# Substitutions in a nanobody against an Agrobacterium vitis DUF3768 protein

The target is a DUF3768 domain-containing protein from Agrobacterium vitis.

Target sequence: METVPLPHGEAINFVNDCKRKSAKILGMELVYRRGGDLVLDNKNIVDFTMINYETRDWSSDADFLLRYLRDEGDHDALFVIVYE

Starting nanobody, numbered sequentially along the chain: DVQLVESGGGLVNPGGSLRLSCAASGRGVSFSGMGWFRQAPGKEREFVVAINPFGSTSDAVSLEGRFTISRDNAKNTVYLQINSLRPEDTAVYYCASARIITYRVLTGEEDFDYWGQGTLVTVSS

Computed backbone of the complex, before any changes:
């Protein structure tokens, strides 16, 4: 599942909601507006897959993403969150 | 706009130890995977050791565990501890940083997007 592109504050709310519902976050992508179009920023991708998926603490992934959004999240970007 | 600056290279005796530093700056660098590579004279650049954003590490097996990476997120600095130095460890050592944030420990040269200028380590024979 993917979200629509979310503003920074709505991305934080969505991550917190996933955490509350024990929904698995798989990653996040950054998207920018360019002349009325949405353009994916391939340079800034978060990918939580690749490790033993069944043993990972999904709450830790959500906490990491919240820290990333707080500390490094570009308020001019939109965020697409990939989840299960 | 990520910048990496290695330091700490120099001349050392065989059997000695040395710690290299890589000062990182730029957006998102504290969330990046980091690695060390080296290039000996007349050879291709080779993987030494890497760390992911979550603290997991992987090293080149051929180096027999003599090379250890560590990370100080408060200073945006990674370190390479080199123990039991041998003449064949003489090389230029490069720090590298990746854009992708992943649990995988990146070990391929092509996985890294930013590179420092390198610092020379010479082990006397």

All structures and outcomes here come from computational assessment of the interface, with nothing measured in the laboratory.

## P53R/F54L

The P53R/F54L mutant is a poorer predicted binder than the starting nanobody, which remains the working design. In the binder's CDR2 loop, P53 rests against target F64, and F54 against target F48 and F64. The mutant cannot be placed reliably on the target, so its contacts are unknown. Adding a charge and removing an aromatic ring may both be unfavorable beside these nonpolar side chains.

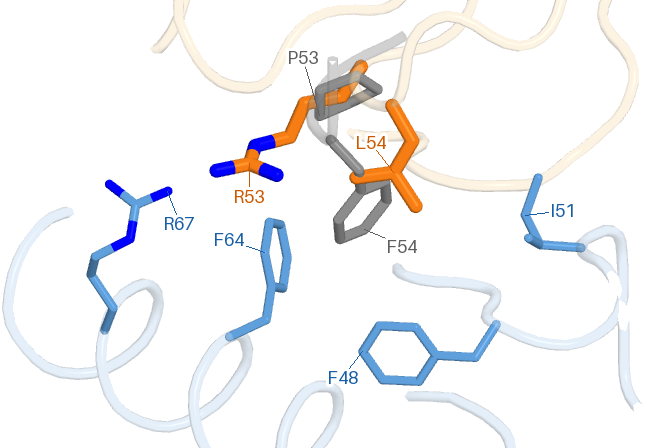
P53R/F54L near target F48, I51, F64 and R67, with old side chains in gray, new ones in orange and target residues in blue. In every panel, a dashed line is a polar contact in that particular model; the text goes by what most predictions agree on, which may be fewer bonds.

## P53G/T102N

With P53G/T102N, the modelled interface deteriorates. Binder P53 normally meets target F64, while T102 in CDR3 only grazes target D47 and T49. Glycine removes the proline ring and frees the backbone, which could loosen CDR2. The mutant's position is uncertain, however, and the asparagine may also contribute.

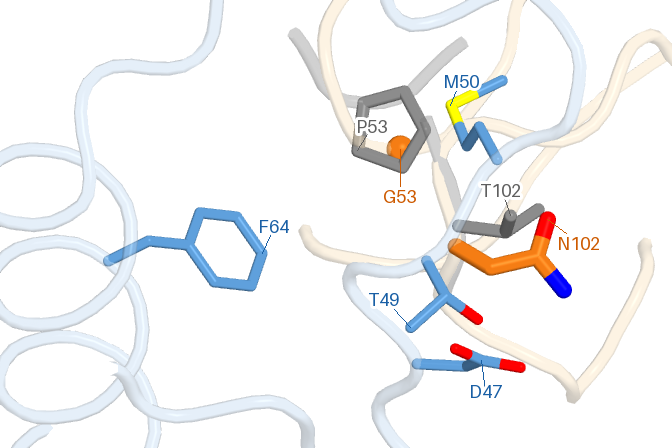
P53G/T102N with target D47, T49, M50 and F64.

## R27K/T102M

The predicted effect of R27K/T102M is negative. Both binder positions are peripheral: R27 in CDR1 brushes target E72 and D74, and T102 brushes target D47 and T49. Lysine keeps the positive charge, while methionine replaces a small polar side chain with a longer nonpolar one. No dependable binding geometry emerges, and the faint original contacts do not explain the result.

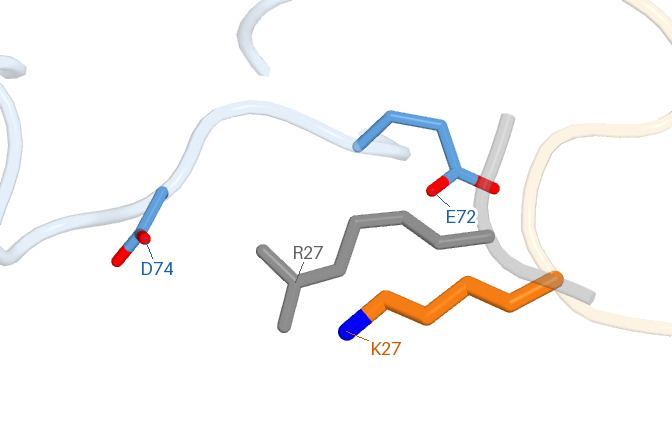
R27K beside target E72 and D74.

## P53F/T102Y

P53F/T102Y is predicted to bind more weakly than the working design. It puts large rings where the binder had compact residues, one against target F64 and one near target D47 and T49. An extra aromatic ring helps only if there is room for it. Crowding is a possible cause here, but the mutant's placement is too uncertain to show it.

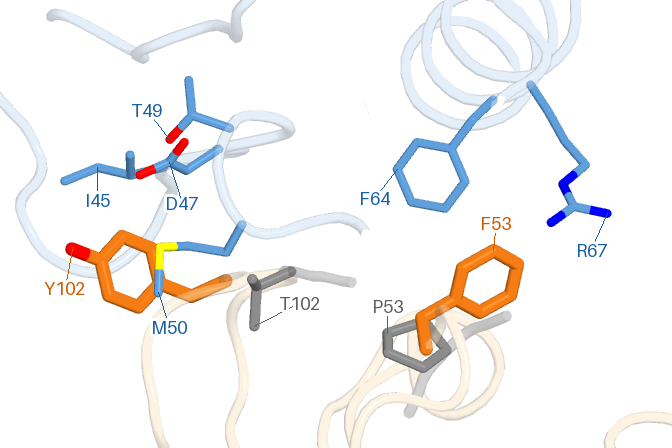
P53F/T102Y among target I45, D47, T49, M50, F64 and R67.

## S30E/I101S

Introducing S30E/I101S gives a poorer predicted binder. S30 in CDR1 has no consistent partner, but I101 in CDR3 is central. Its backbone hydrogen-bonds to the backbone of target strand residues I45 and D47, and its side chain nestles against target V46, F64 and Y68. The mutant yields no trustworthy complex. Small, polar serine probably cannot fill this hydrophobic site, although its effect is not separated from that of the glutamate.

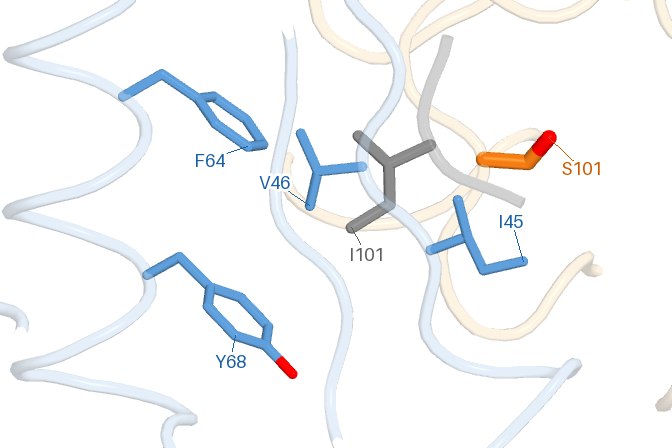
I101S with target I45, V46, F64 and Y68.

## S30H/T102I

The modelled interface deteriorates with S30H/T102I. Binder S30 makes no lasting contact, and T102 only skims target D47 and T49. Isoleucine keeps threonine's branched shape but lacks its hydroxyl, which might matter beside these polar residues. With the mutant's arrangement unresolved, the contacts offer no firm explanation.

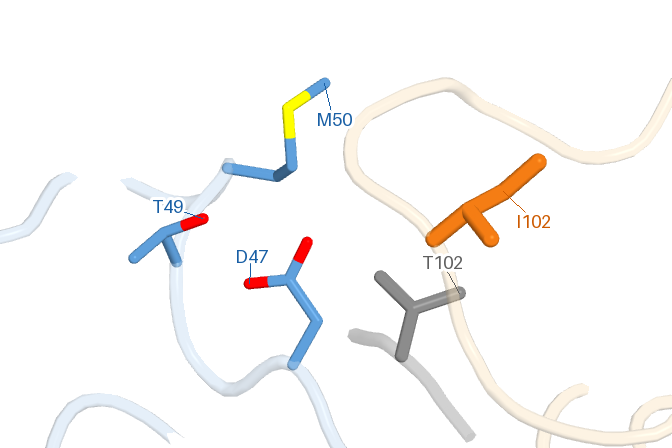
T102I, laid onto the working design's pose, near target D47, T49 and M50.

## I100D/Y103W

For I100D/Y103W, both in CDR3, the predicted effect is negative. Binder I100 lightly touches target I45 and D47, while Y103 lies against target F48, R56 and D61 and hydrogen-bonds to D61. The new contacts cannot be assigned. Aspartate could be repelled by target D47, and tryptophan may be too bulky to reproduce the tyrosine's hydrogen bond.

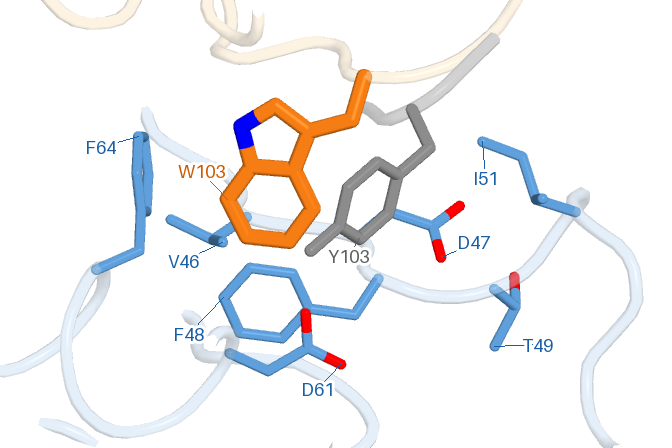
Y103W, superimposed on the working design's pose, with target residues including F48, I51, D61 and F64.

## R27I/F54S

The R27I/F54S mutant is predicted to bind more weakly, so the starting sequence is still the working design. The binder gives up a positive charge near target E72 and D74, along with the ring that contacts target F48 and F64. Lost aromatic packing is a plausible cause, though there is no reliable model of the mutant complex to support it.

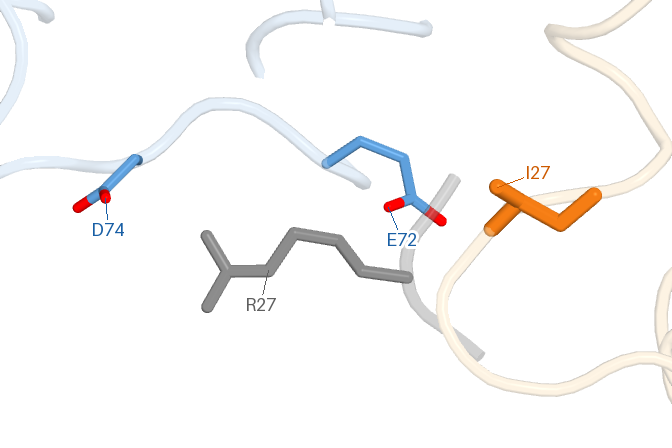
R27I near target E72 and D74.

## G28S/Y103H

With G28S/Y103H, the modelled interface improves greatly, and this mutant becomes the working design. In CDR1, S28 rests against target E72, where glycine made a backbone hydrogen bond. In CDR3, H103 keeps the tyrosine's packing against target F48 and R56 and its hydrogen bond to D61. It no longer packs against D61, but adds contact with target I51 and a hydrogen bond to R56. Histidine's compact ring can both donate and accept hydrogen bonds, which may suit a site between an aspartate and an arginine.

Elsewhere, binder R27 now hydrogen-bonds to target N44 and the backbone of K43, and binder R99 pairs backbone to backbone with target I45. Binder F54 loses contact with target F48. Neither substitution can be credited alone for this wider adjustment.

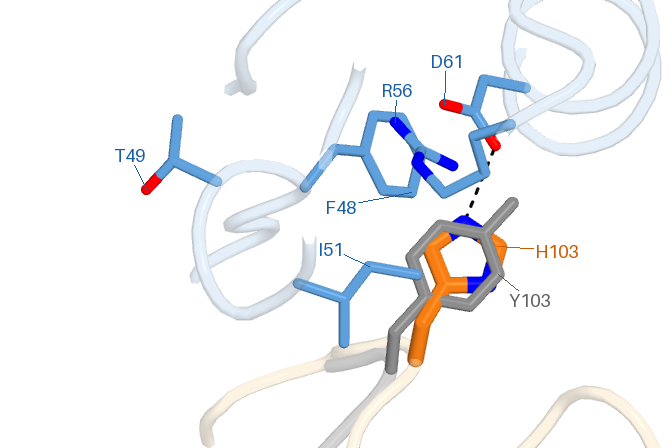
Y103H among target F48, T49, I51, R56 and D61.

## H103F/F112Y

H103F/F112Y is a far poorer predicted binder than the new working design. Phenylalanine keeps a ring at binder position 103 but cannot form histidine's hydrogen bonds to target R56 and D61. F112, also in CDR3, has no stable contact with the target. Losing the hydrogen bonds is the likelier cause, but the mutant has no well-defined placement, and Y112 could affect the loop's shape.

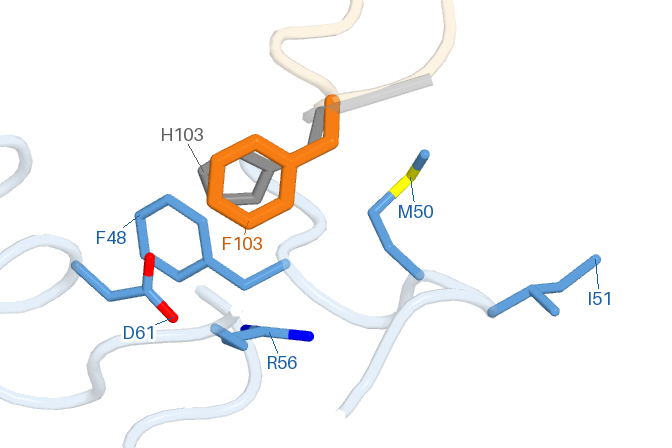
H103F with target F48, M50, I51, R56 and D61.

## F54V/R99N

F54V/R99N has a strongly negative predicted effect. Binder V54 still reaches target F64. In CDR3, R99 lay against target K43 and bonded to the backbone of I45, whereas N99 only grazes target N42, K43 and I45. Binder R27 also loses its bond to target N44, and binder S28 and T102 stop packing against target E72 and M50, respectively. The long arginine may help seat the backbone against the target strand, although the valine could share responsibility.

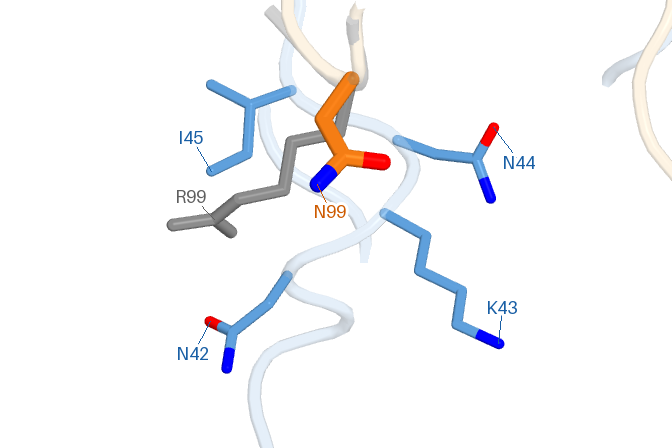
R99N alongside target N42, K43, N44 and I45.

## S28Y/R104F

The modelled interface deteriorates sharply with S28Y/R104F. In the working design, binder S28 meets target E72, and R104 in CDR3 leans on target M50. Tyrosine demands much more room than serine, and phenylalanine replaces a flexible, charged chain with a rigid ring. Either could disturb the fit, but the prediction is too uncertain to supply new contacts.

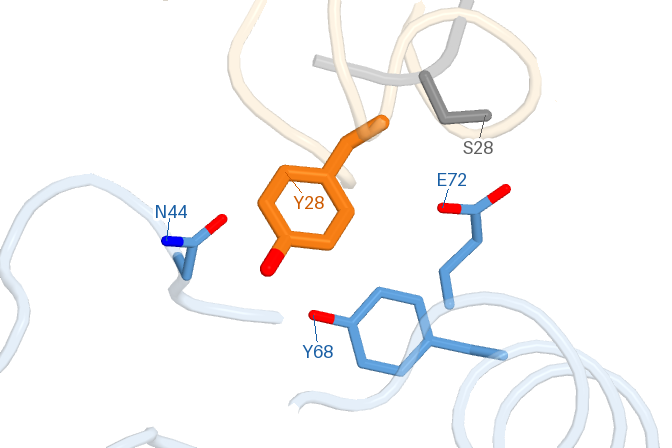
S28Y near target N44, Y68 and E72.

## H103W/Y114N

H103W/Y114N is predicted to bind much more weakly. Binder H103 bridges target R56 and D61, while Y114 at the end of CDR3 brushes target N42 and K43. No reliable arrangement is found for the mutant. Tryptophan is larger than histidine and has no ring nitrogen that accepts a hydrogen bond, so it probably cannot form the same bridge. This fits I100D/Y103W, though both mutants carry a second substitution.

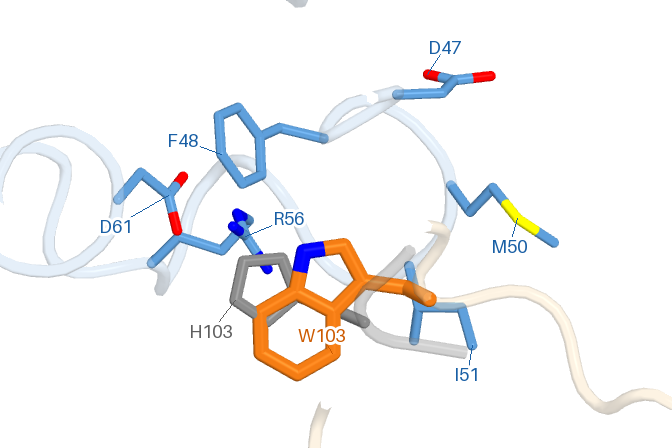
H103W with target D47, F48, M50, I51, R56 and D61.

## S28Y/R104K

Combining S28Y with R104K produces a far poorer predicted binder. Binder Y28 keeps the contact with target E72 and also reaches N44 and Y68, while K104 retains only a glancing contact with target M50. Meanwhile, binder R27 loses its hydrogen bonds to target K43 and N44, and binder R99 loses its backbone pairing with target I45. The tyrosine may be displacing its neighbors: a side chain can gain contacts of its own while the interface as a whole suffers.

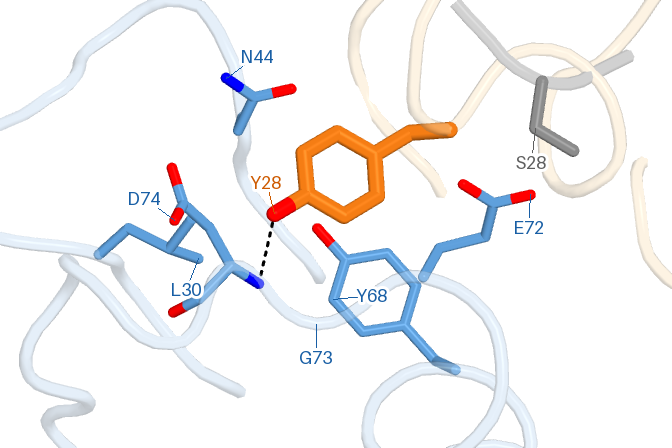
S28Y among target L30, N44, Y68, E72, G73 and D74.

## R27N/I100Q

The predicted effect of R27N/I100Q is negative. Binder N27 has no persistent contact where arginine bonded to target K43 and N44, probably because it is too short. Q100 stays peripheral, skimming target K43 and I45. Binder F54 regains target F48, but binder R99 loses its backbone bond to target I45, and S28 and T102 lose their packing against target E72 and M50.

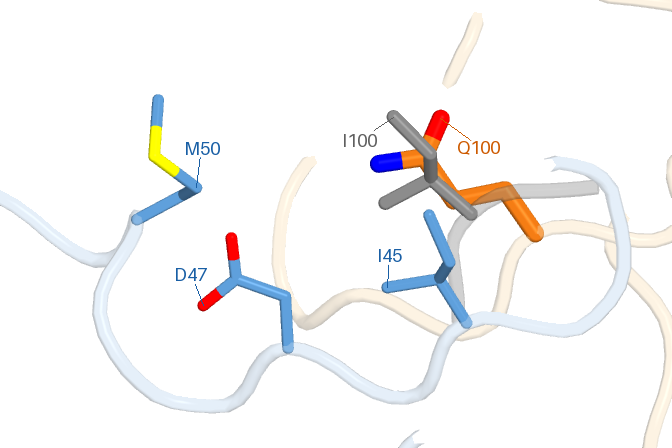
I100Q beside target I45, D47 and M50.

## H103P/R104P

With H103P/R104P, the nanobody is predicted to bind far more weakly. Binder P103 contacts target F48 and F64 but gives up I51 and the hydrogen bonds to R56 and D61. P104 meets target Y53 in place of M50, and binder R99 gains contact with target N42. This packing apparently cannot replace the polar bridge, and consecutive prolines may also constrain CDR3 unfavorably.

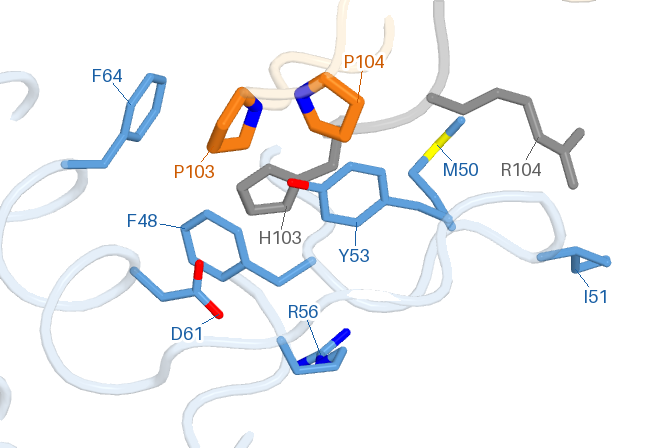
H103P/R104P with target F48, M50, I51, Y53, R56, D61 and F64.

## R27K/Y114F

R27K/Y114F is a better predicted binder, and both substitutions join G28S/Y103H in the working design. Binder K27 preserves the hydrogen bonds to target N44 and the backbone of K43. F114 settles against target K43, which tyrosine only brushed, perhaps because a ring without a hydroxyl lies more easily along lysine's hydrocarbon stem.

Binder F54 recovers target F48, and binder R99 adds packing against target N42 and I45. Binder T102 loses its bond to the backbone of target D47 and its packing against M50. R27K also appeared in the unfavorable R27K/T102M, with a different partner and background, so its own contribution is unknown.

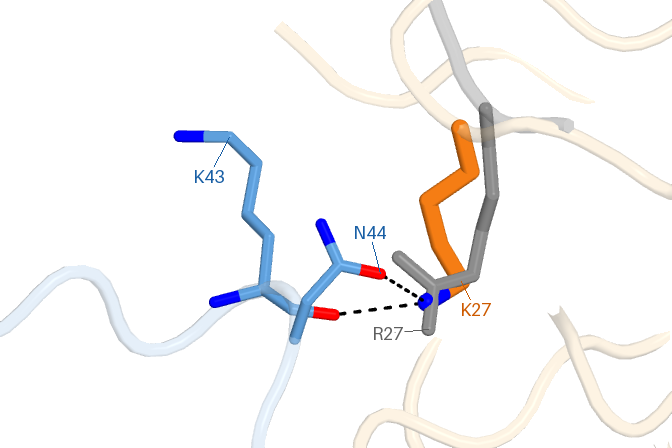
R27K next to target K43 and N44.

## S28R/I101L

Under S28R/I101L, the modelled interface deteriorates greatly. Binder R28 still meets target E72. L101 keeps the backbone bonds to target I45 and D47 and the packing against V46, F64 and Y68, losing only N44. Binder F54 loses target F48, while T102 regains target D47 and M50. These modest shifts do not explain so large a drop. Leucine's different branching or arginine's bulk may fit less well even with similar partners.

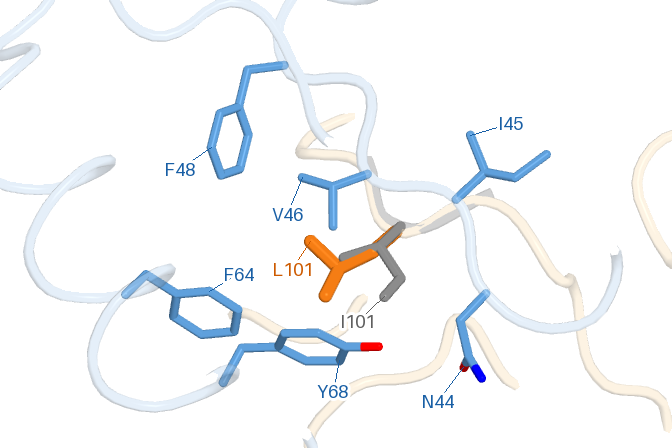
I101L among target N44, I45, V46, F48, F64 and Y68.

## F31L/F114M

F31L/F114M is predicted to bind much more weakly and is not kept. In CDR1, F31 spans target helix residues F64, R67, Y68, D71 and E72, whereas L31 no longer reaches Y68 or D71. Binder M114 loses the ring's contact with target K43. Binder framework residue V2 also leaves K43, and K27 loses its bonds to target K43 and N44, although S28 gains a backbone hydrogen bond to target E72. Both rings plausibly matter, since contacts fall away around each.

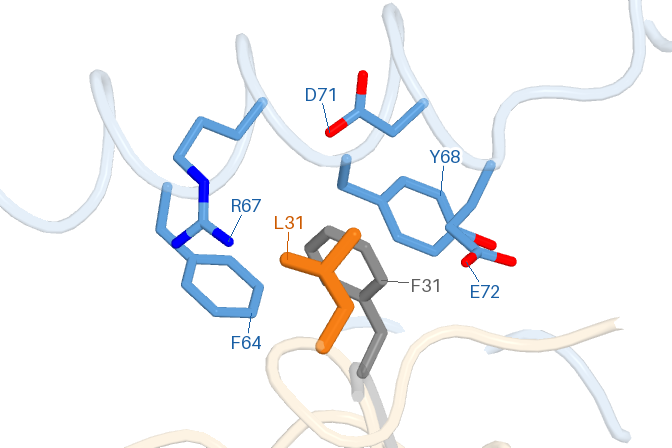
F31L against target F64, R67, Y68, D71 and E72.

## The design carrying R27K/G28S/Y103H/Y114F

The best design overall carries R27K/G28S/Y103H/Y114F. It is a far better predicted binder than the starting nanobody, and its interface is modelled with confidence.

Final sequence: DVQLVESGGGLVNPGGSLRLSCAASGKSVSFSGMGWFRQAPGKEREFVVAINPFGSTSDAVSLEGRFTISRDNAKNTVYLQINSLRPEDTAVYYCASARIITHRVLTGEEDFDFWGQGTLVTVSS

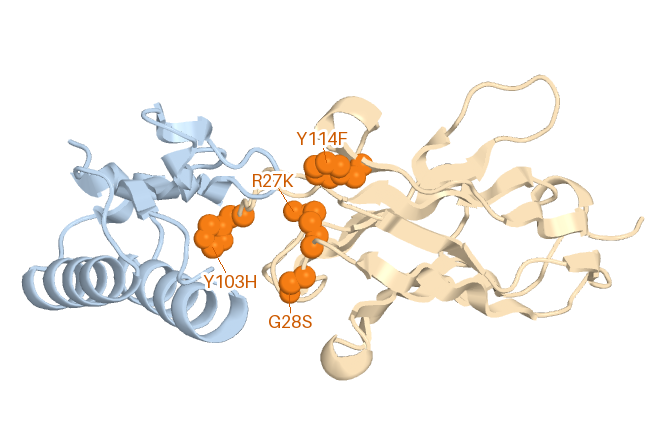
The whole final complex, with the target in pale blue, the binder in pale orange and the side chains that differ from the start as orange spheres.

## What this target wants from a binder

The predictions favor a hydrophobic center with precisely placed hydrogen bonds around it. Binder F31 covers the target helix, P53 and F54 gather around target F64, and I101 fills the site formed by target V46, F64 and Y68. The backbones of binder R99 and I101 pair with the target strand at I45 and D47.

On one side, the favored binder has histidine at 103, donor and acceptor in one small ring, between target R56 and D61, with R104 against target M50. On the other, it has a long hydrogen-bond donor at 27 for target K43 and N44, and V2, R99 and F114 all rest against K43. A small serine at 28 sits beside target E72.

The models argue against bulky residues at binder position 28, removing the rings at 31, 54 or 114, replacing R27 or R99 with a short asparagine, and exchanging P53, I101, T102, H103 or R104 for the alternatives tried. Because every mutant carries two substitutions, these preferences are inferences from paired changes and their modelled contacts.